# Shaping a minibinder against a Streptomyces winged helix protein

The target was a winged helix DNA-binding domain-containing protein from Streptomyces, possibly a single domain of it. Every structure and outcome here was computed, not measured.

Target sequence: MARLTEYDERQAAGRLRVAITAFRWAVHAGIVPRADASKWTWSRAAVEAMDRDAVAAGLPGDPLSGRQAADRIAEALGTPNVPGEPTVVTAFVVRRFMAAGLLTELSGNPDGSLVHPSQVAEVCTRADLAELVAANAPLGPDQAAARLGVRRTDWDHMVRLGWVTPAEWREVQFGTSRAGAVDVPLYRAAEVDALPAAHPEVDWSALRAVGKGRRSPLAMLGR

Starting binder, 63 residues: MTPDERIVRDLKNAIEYFIEQEDWDEDDVVEFLDTVELGFGRKFFRELRDFGMEFLRRWRARR

The two are predicted to dock like this:
Amino acid sequence: MARLTEYDERQAAGRLRVAITAFRWAVHAGIVPRADASKWTWSRAAVEAMDRDAVAAGLPGDPLSGRQAADRIAEALGTPNVPGEPTVVTAFVVRRFMAAGLLTELSGNPDGSLVHPSQVAEVCTRADLAELVAANAPLGPDQAAARLGVRRTDWDHMVRLGWVTPAEWREVQFGTSRAGAVDVPLYRAAEVDALPAAHPEVDWSALRAVGKGRRSPLAMLGR
Amino acid sequence: MTPDERIVRDLKNAIEYFIEQEDWDEDDVVEFLDTVELGFGRKFFRELRDFGMEFLRRWRARR
Repeated sequence: MARLTEYDERQAAGRLRVAITAFRWAVHAGIVPRADASKWTWSRAAVEAMDRDAVAAGLPGDPLSGRQAADRIAEALGTPNVPGEPTVVTAFVVRRFMAAGLLTELSGNPDGSLVHPSQVAEVCTRADLAELVAANAPLGPDQAAARLGVRRTDWDHMVRLGWVTPAEWREVQFGTSRAGAVDVPLYRAAEVDALPAAHPEVDWSALRAVGKGRRSPLAMLGR
Repeated sequence: MTPDERIVRDLKNAIEYFIEQEDWDEDDVVEFLDTVELGFGRKFFRELRDFGMEFLRRWRARR
């Protein structure tokens, strides 16, 4: 069997006989060096020098799922997620914390959300945790419209005009076929809040004053 | 059937499908419902969650 001359993270974890989650944590925590052969690969010599027992010890139990991390964050805020009630802190907040570098994704998958319990504990001690959660809670279209004090139809025109783009999409399937699936757009609060300043040509007070059933003043723009 | 009753039926059918065919656990059901809330509001959240957790419990008991 030919030996590899360089290893990506999955190959290195396999060589050490450790979970990918423990290996990815070990890289983040400095238990092993960062990749030396390319941006994403280690030389064979580097992998052979790694301390398997130190890597395994860095993550001795299971990592947390995104929901488990979100539950701990909600508990730290004093507003726990309660079974049977709508979720106060969702796993989407955790994904945004990973994108911001506050949490490290350990599965190595593009859609993964496995995180280290100690890193979550550290985040939970932040004095600005409530502000971070509020800033990173995604907004659906109705929440975005409500946040600006406008009607949903006004919001839909802003999206049509390209003034705002969803930060991410999530699928909801109705029924048992993907033909019944729709994609839910999710927006960043900061980008929604920036819209009035970015569009001073809009009379925002007049827009907010338009009654239900009346045509949106934005309907004629971009046509 | 009203539009709301049709929506609830279709979402329940999706939850059953994914539990049976994709081996969804409790976390998967909750994330689905969080997505529904963000896209379509929380009007049905409690009914759908009660349904999904009960269906999952019964499904696991039969396996």

The binder's first helix lay along the target's Q173–T176 loop, with binder D10 and L11 against target F174. Its second helix set F32, T35, V36 and F40 around the target's strand residue V172 and placed L38 against target F92. On that same helix, D27 and E31 formed salt bridges with target R67 and R170, respectively. The third helix rested on the target's P83–P86 loop.

Each candidate was a single mutation of the binder, made on the best design so far and compared with it.

## 1. Candidate D27Q

Once D27Q was present, the binder's predicted hold loosened greatly. D27, on helix 2, had leaned on target R67 and paired with its charge. Glutamine can form hydrogen bonds but is neutral, so losing the salt bridge was the likely cost. The variant could not be placed reliably, leaving its contacts unknown.

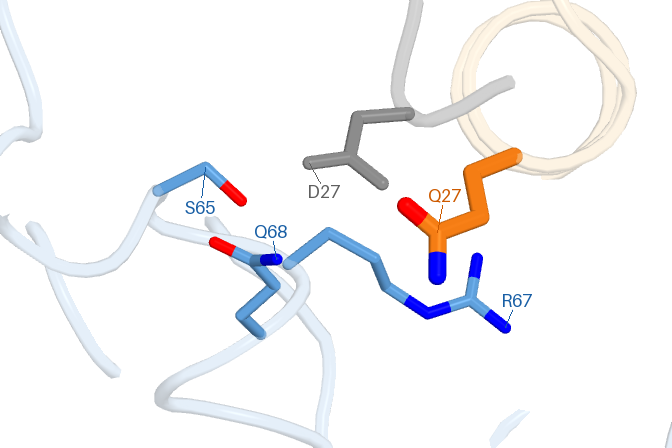
D27Q beside target S65, R67 and Q68, with the old side chain gray, the new one orange and target residues blue. The close-ups each come from a single predicted structure, whose polar contacts are dashed; the description keeps to bonds found in a majority of the models.

## 2. Candidate E31S

When E31S went ahead, the best design so far remained much the better predicted binder. Serine has neither the reach nor the charge that let this helix 2 glutamate pair with target R170. That probably explained the drop, though no dependable pose emerged to check it against.

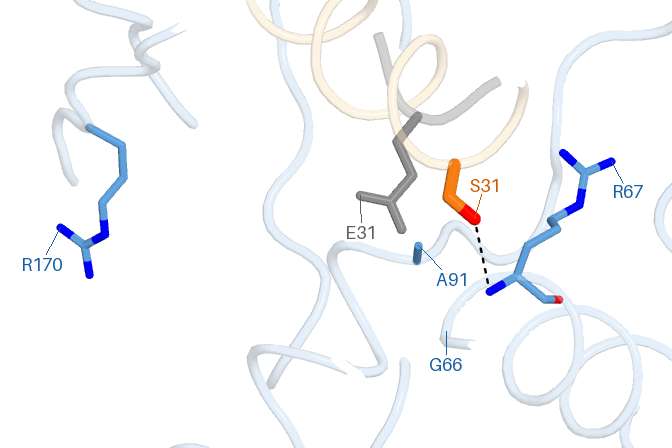
E31S with target R67, A91 and R170.

## 3. Candidate F40V

F40V severely impaired predicted binding. On helix 2, the phenylalanine had covered a hydrophobic patch made of target V172, F174, V182 and V184. The variant's placement was uncertain, but valine was presumably too small to span that surface.

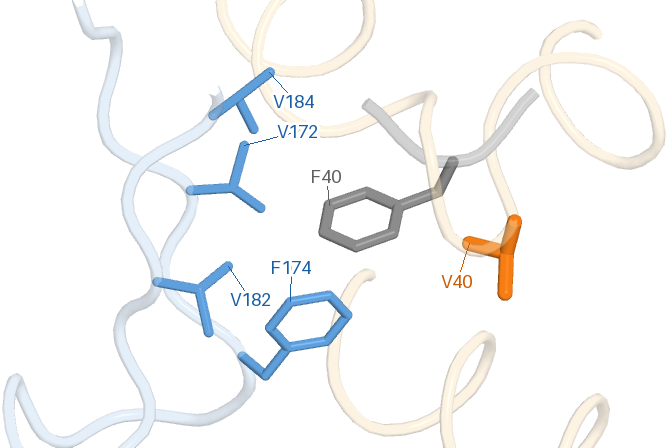
F40V laid onto the earlier design's pose, with target V172, F174, V182 and V184.

## 4. Candidate L38V

The L38V change seemed to hurt modelled binding badly. L38, also on helix 2, had nestled against target F92, P138 and L186. Valine is nonpolar too, but shorter and less comfortable in a helix. Either property could have mattered, and the modelled complex was too uncertain to say which.

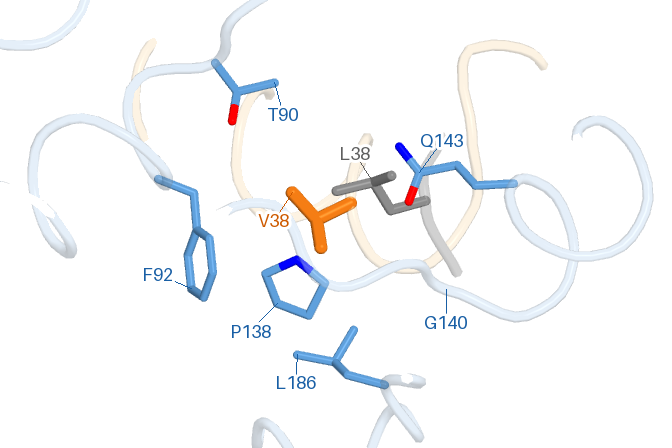
L38V among target F92, P138 and L186.

## 5. Candidate F18N

Predicted affinity for F18N was improved. The phenylalanine on helix 1 had simply rested against target Q173, whereas asparagine formed a hydrogen bond with it. Binder N13 also gained contact with target G175, and binder A14 with target Q173 and F174. A compact amide plausibly suited the polar glutamine and let the helix settle closer to the loop. This became the best design so far, and N18 was carried forward.

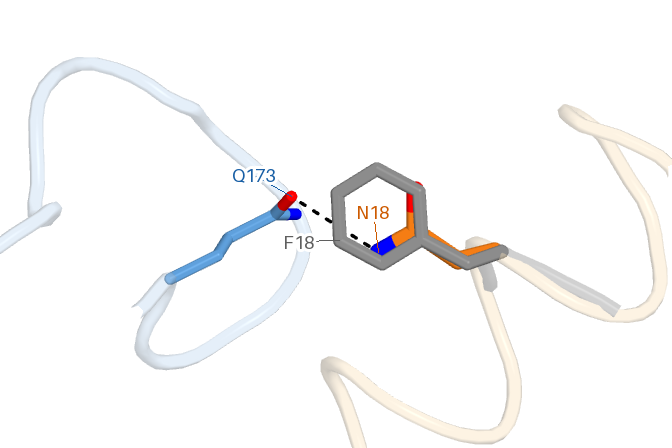
F18N beside target Q173.

## 6. Candidate N18Y

With N18Y, the binder was predicted to hold the target far less firmly. Tyrosine still hydrogen-bonded to target Q173 and also lay against it, but binder A14 lost target F174. A hydrogen bond alone was evidently not enough. As with phenylalanine, the ring's bulk may have kept helix 1 from seating closely.

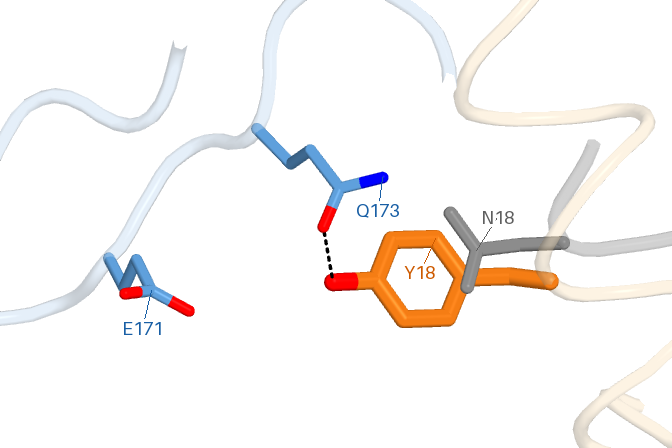
N18Y with target E171 and Q173.

## 7. Candidate D10T

With D10T in place, the computed grip loosened. Threonine on helix 1 kept both the contact with target F174 and the backbone hydrogen bond to target G175, so the local contacts did not explain the result. Binder A14 did lose F174, perhaps because a beta-branched residue disturbed the helix.

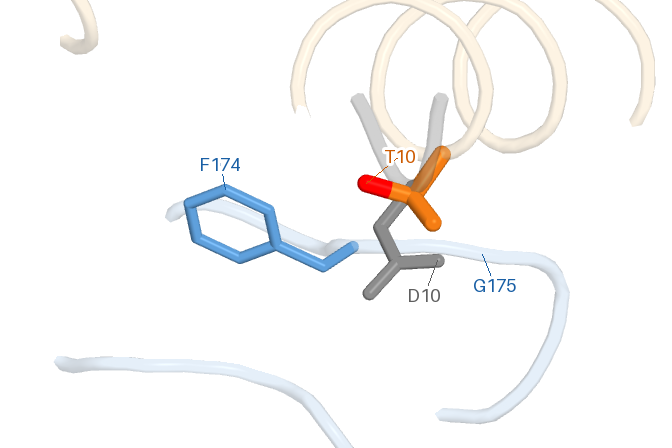
D10T against target F174 and G175.

## 8. Candidate L38S

Making L38S left the best design so far well ahead in predicted binding. Serine gave up leucine's packing against target F92, P138 and L186 and made a backbone hydrogen bond to target G140. Binder E31 lost target F92, and binder F40 lost target V182. New contacts from binder D34 and R49 to target T87 apparently could not replace the buried hydrophobic surface.

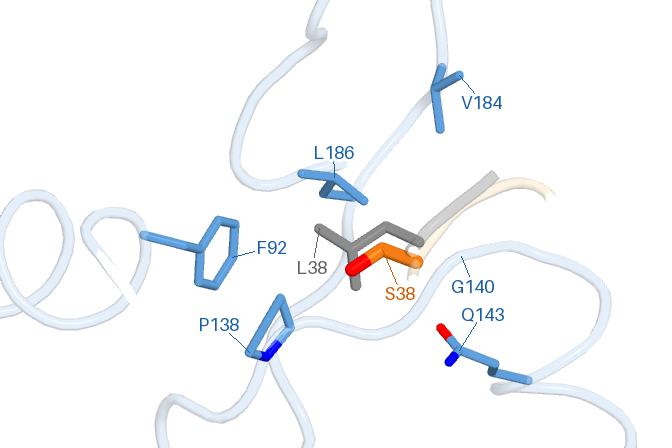
L38S with target F92, P138, G140 and L186.

## 9. Candidate G39I

G39I sharply impaired modelled binding. The glycine on helix 2 had only grazed target V184, while isoleucine pressed against both V172 and V184. However, binder F32, V36 and F40 all lost target V172. The added side chain seemed to act as a wedge, displacing neighbours that already fitted.

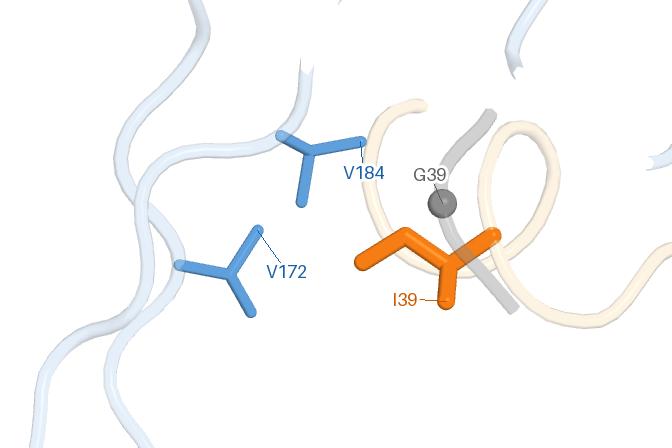
G39I beside target V172 and V184.

## 10. Candidate F45H

The F45H change seemed to do essentially nothing to predicted binding. On helix 3, histidine kept phenylalanine's contact with target P86 but not the one with E85. A flat ring against the proline may have been sufficient. The best design so far retained F45.

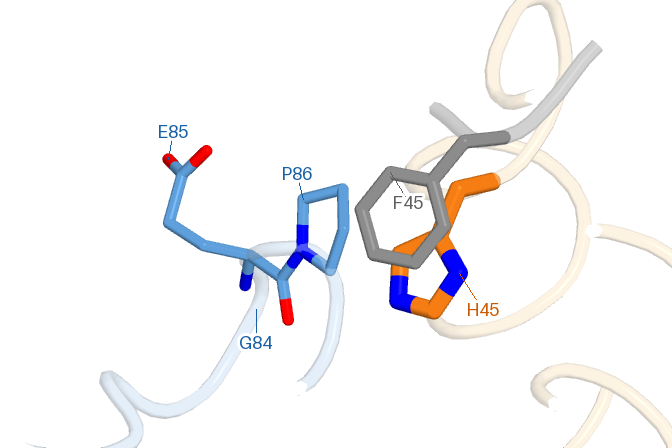
F45H near target G84, E85 and P86.

## 11. Candidate V36A

Expected affinity for V36A was compromised. Valine on helix 2 had sat against target V172, which alanine scarcely reached. Binder D34 gained packing against target T87, but thinning the hydrophobic cluster probably cost more.

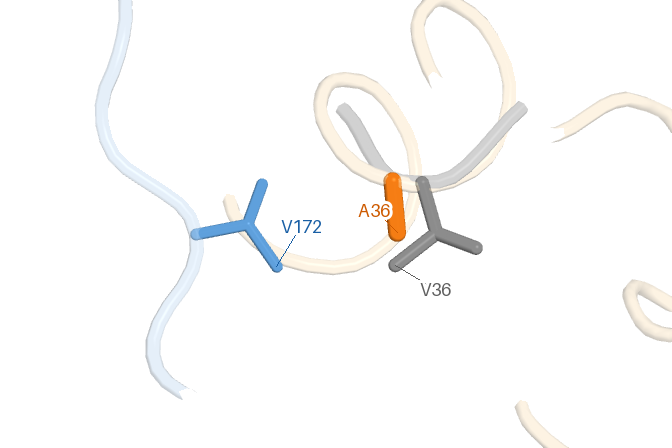
V36A facing target V172.

## 12. Candidate T35N

With T35N, the modelled binder held on much less firmly. Threonine on helix 2 had fitted against target R170, V172 and V184. Asparagine kept V172 and hydrogen-bonded to R170, but lost V184. Further away, binder D10 and N13 lost their contacts with target F174–G175, while binder E37 reached target Q143 and binder R49 bonded to the backbone of target G84. Replacing threonine with a more polar amide may have shifted the whole binder at the expense of helix 1.

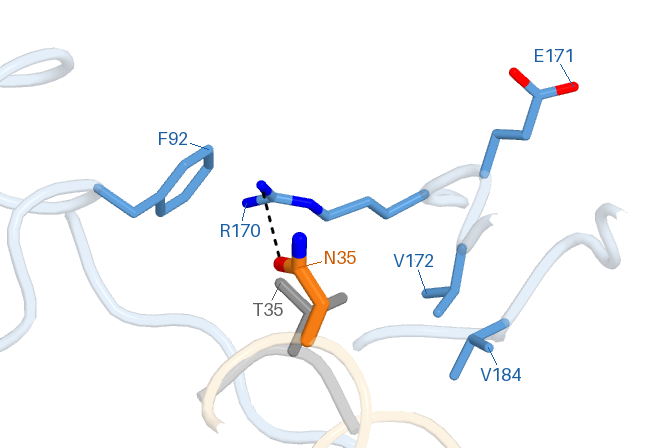
T35N among target R170, V172 and V184.

## 13. Candidate L38R

After L38R, the best design so far was still by far the stronger predicted binder. Arginine kept target L186, reached Q143 and hydrogen-bonded to the P138 backbone, but no longer lay against F92. Binder D34 also lost its hydrogen bond to target T87, and binder R42 its contact with target P86. A long, charged side chain seemed poorly matched to this largely nonpolar site.

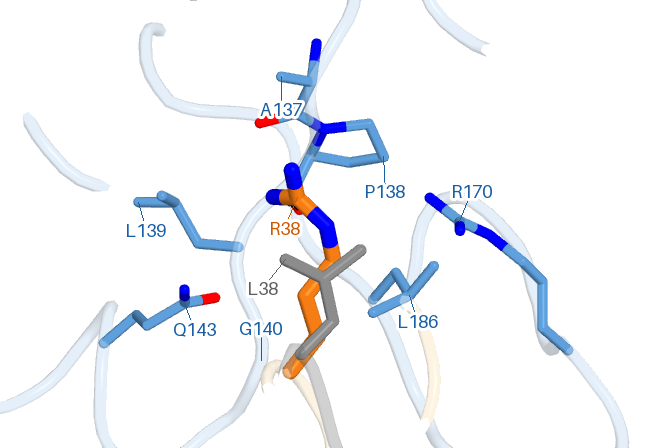
L38R with target P138, Q143 and L186.

## 14. Candidate L11Y

With L11Y present, the predicted hold slackened greatly. Both residues touched target F174 from helix 1, and binder R49 gained target P83, so the contacts offered no explanation. Tyrosine's larger ring or its hydroxyl may have been hard to accommodate.

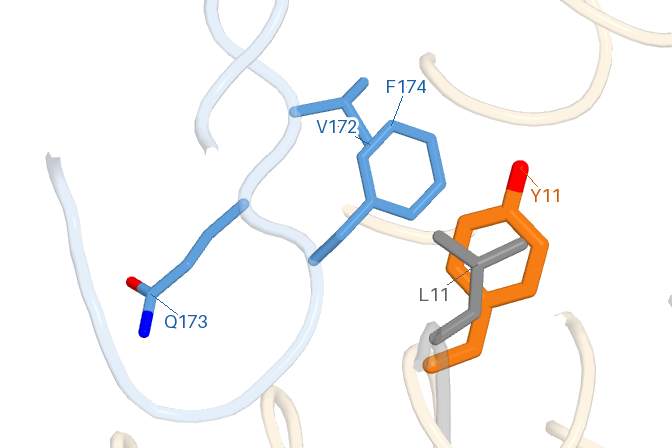
L11Y near target V172, Q173 and F174.

## 15. Candidate I7F

I7F improved predicted binding. Isoleucine, early in helix 1, had only brushed target F174, whereas phenylalanine packed against it. Its longer reach and aromatic surface probably covered the target's ring better. Binder R49 gained target P83 too, but that had also happened with L11Y, making it a less likely cause. F7 was kept.

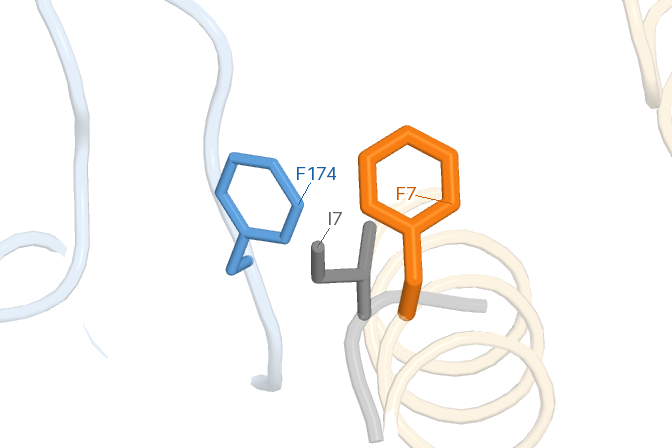
I7F beside target F174.

## The final design

The best design overall combined F18N and I7F. It was predicted to bind far better than the start, with a confidently modelled interface.

Final binder: MTPDERFVRDLKNAIEYNIEQEDWDEDDVVEFLDTVELGFGRKFFRELRDFGMEFLRRWRARR

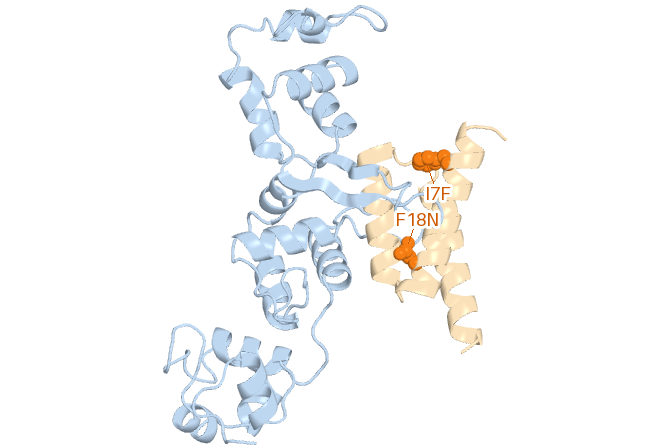
The final complex, with the target pale blue, the binder pale orange and the side chains from I7F and F18N as orange spheres.

## What this target wants from a binder

The predictions favored a closely fitted hydrophobic face on helix 2: leucine at 38 against target F92, P138 and L186, and T35, V36 and F40 around target V172, with glycine at 39 leaving them room. They also favored acidic residues at binder positions 27 and 31, facing target R67 and R170. In the final model, D27 lay against R67 and hydrogen-bonded to target S65, while E31 formed salt bridges with target R95 and R170.

On helix 1, they favored F7, D10 and L11 around target F174, and a small hydrogen-bonding residue at 18 facing target Q173. Position 45 on helix 3 accepted either ring tried.

The predictions argued against neutralizing the binder's acids at 10, 27 or 31, shrinking 36, 38 or 40, making 35 or 38 more polar, or adding bulk at 11, 18 or 39. New contacts tended to pay off only when the neighbouring ones survived.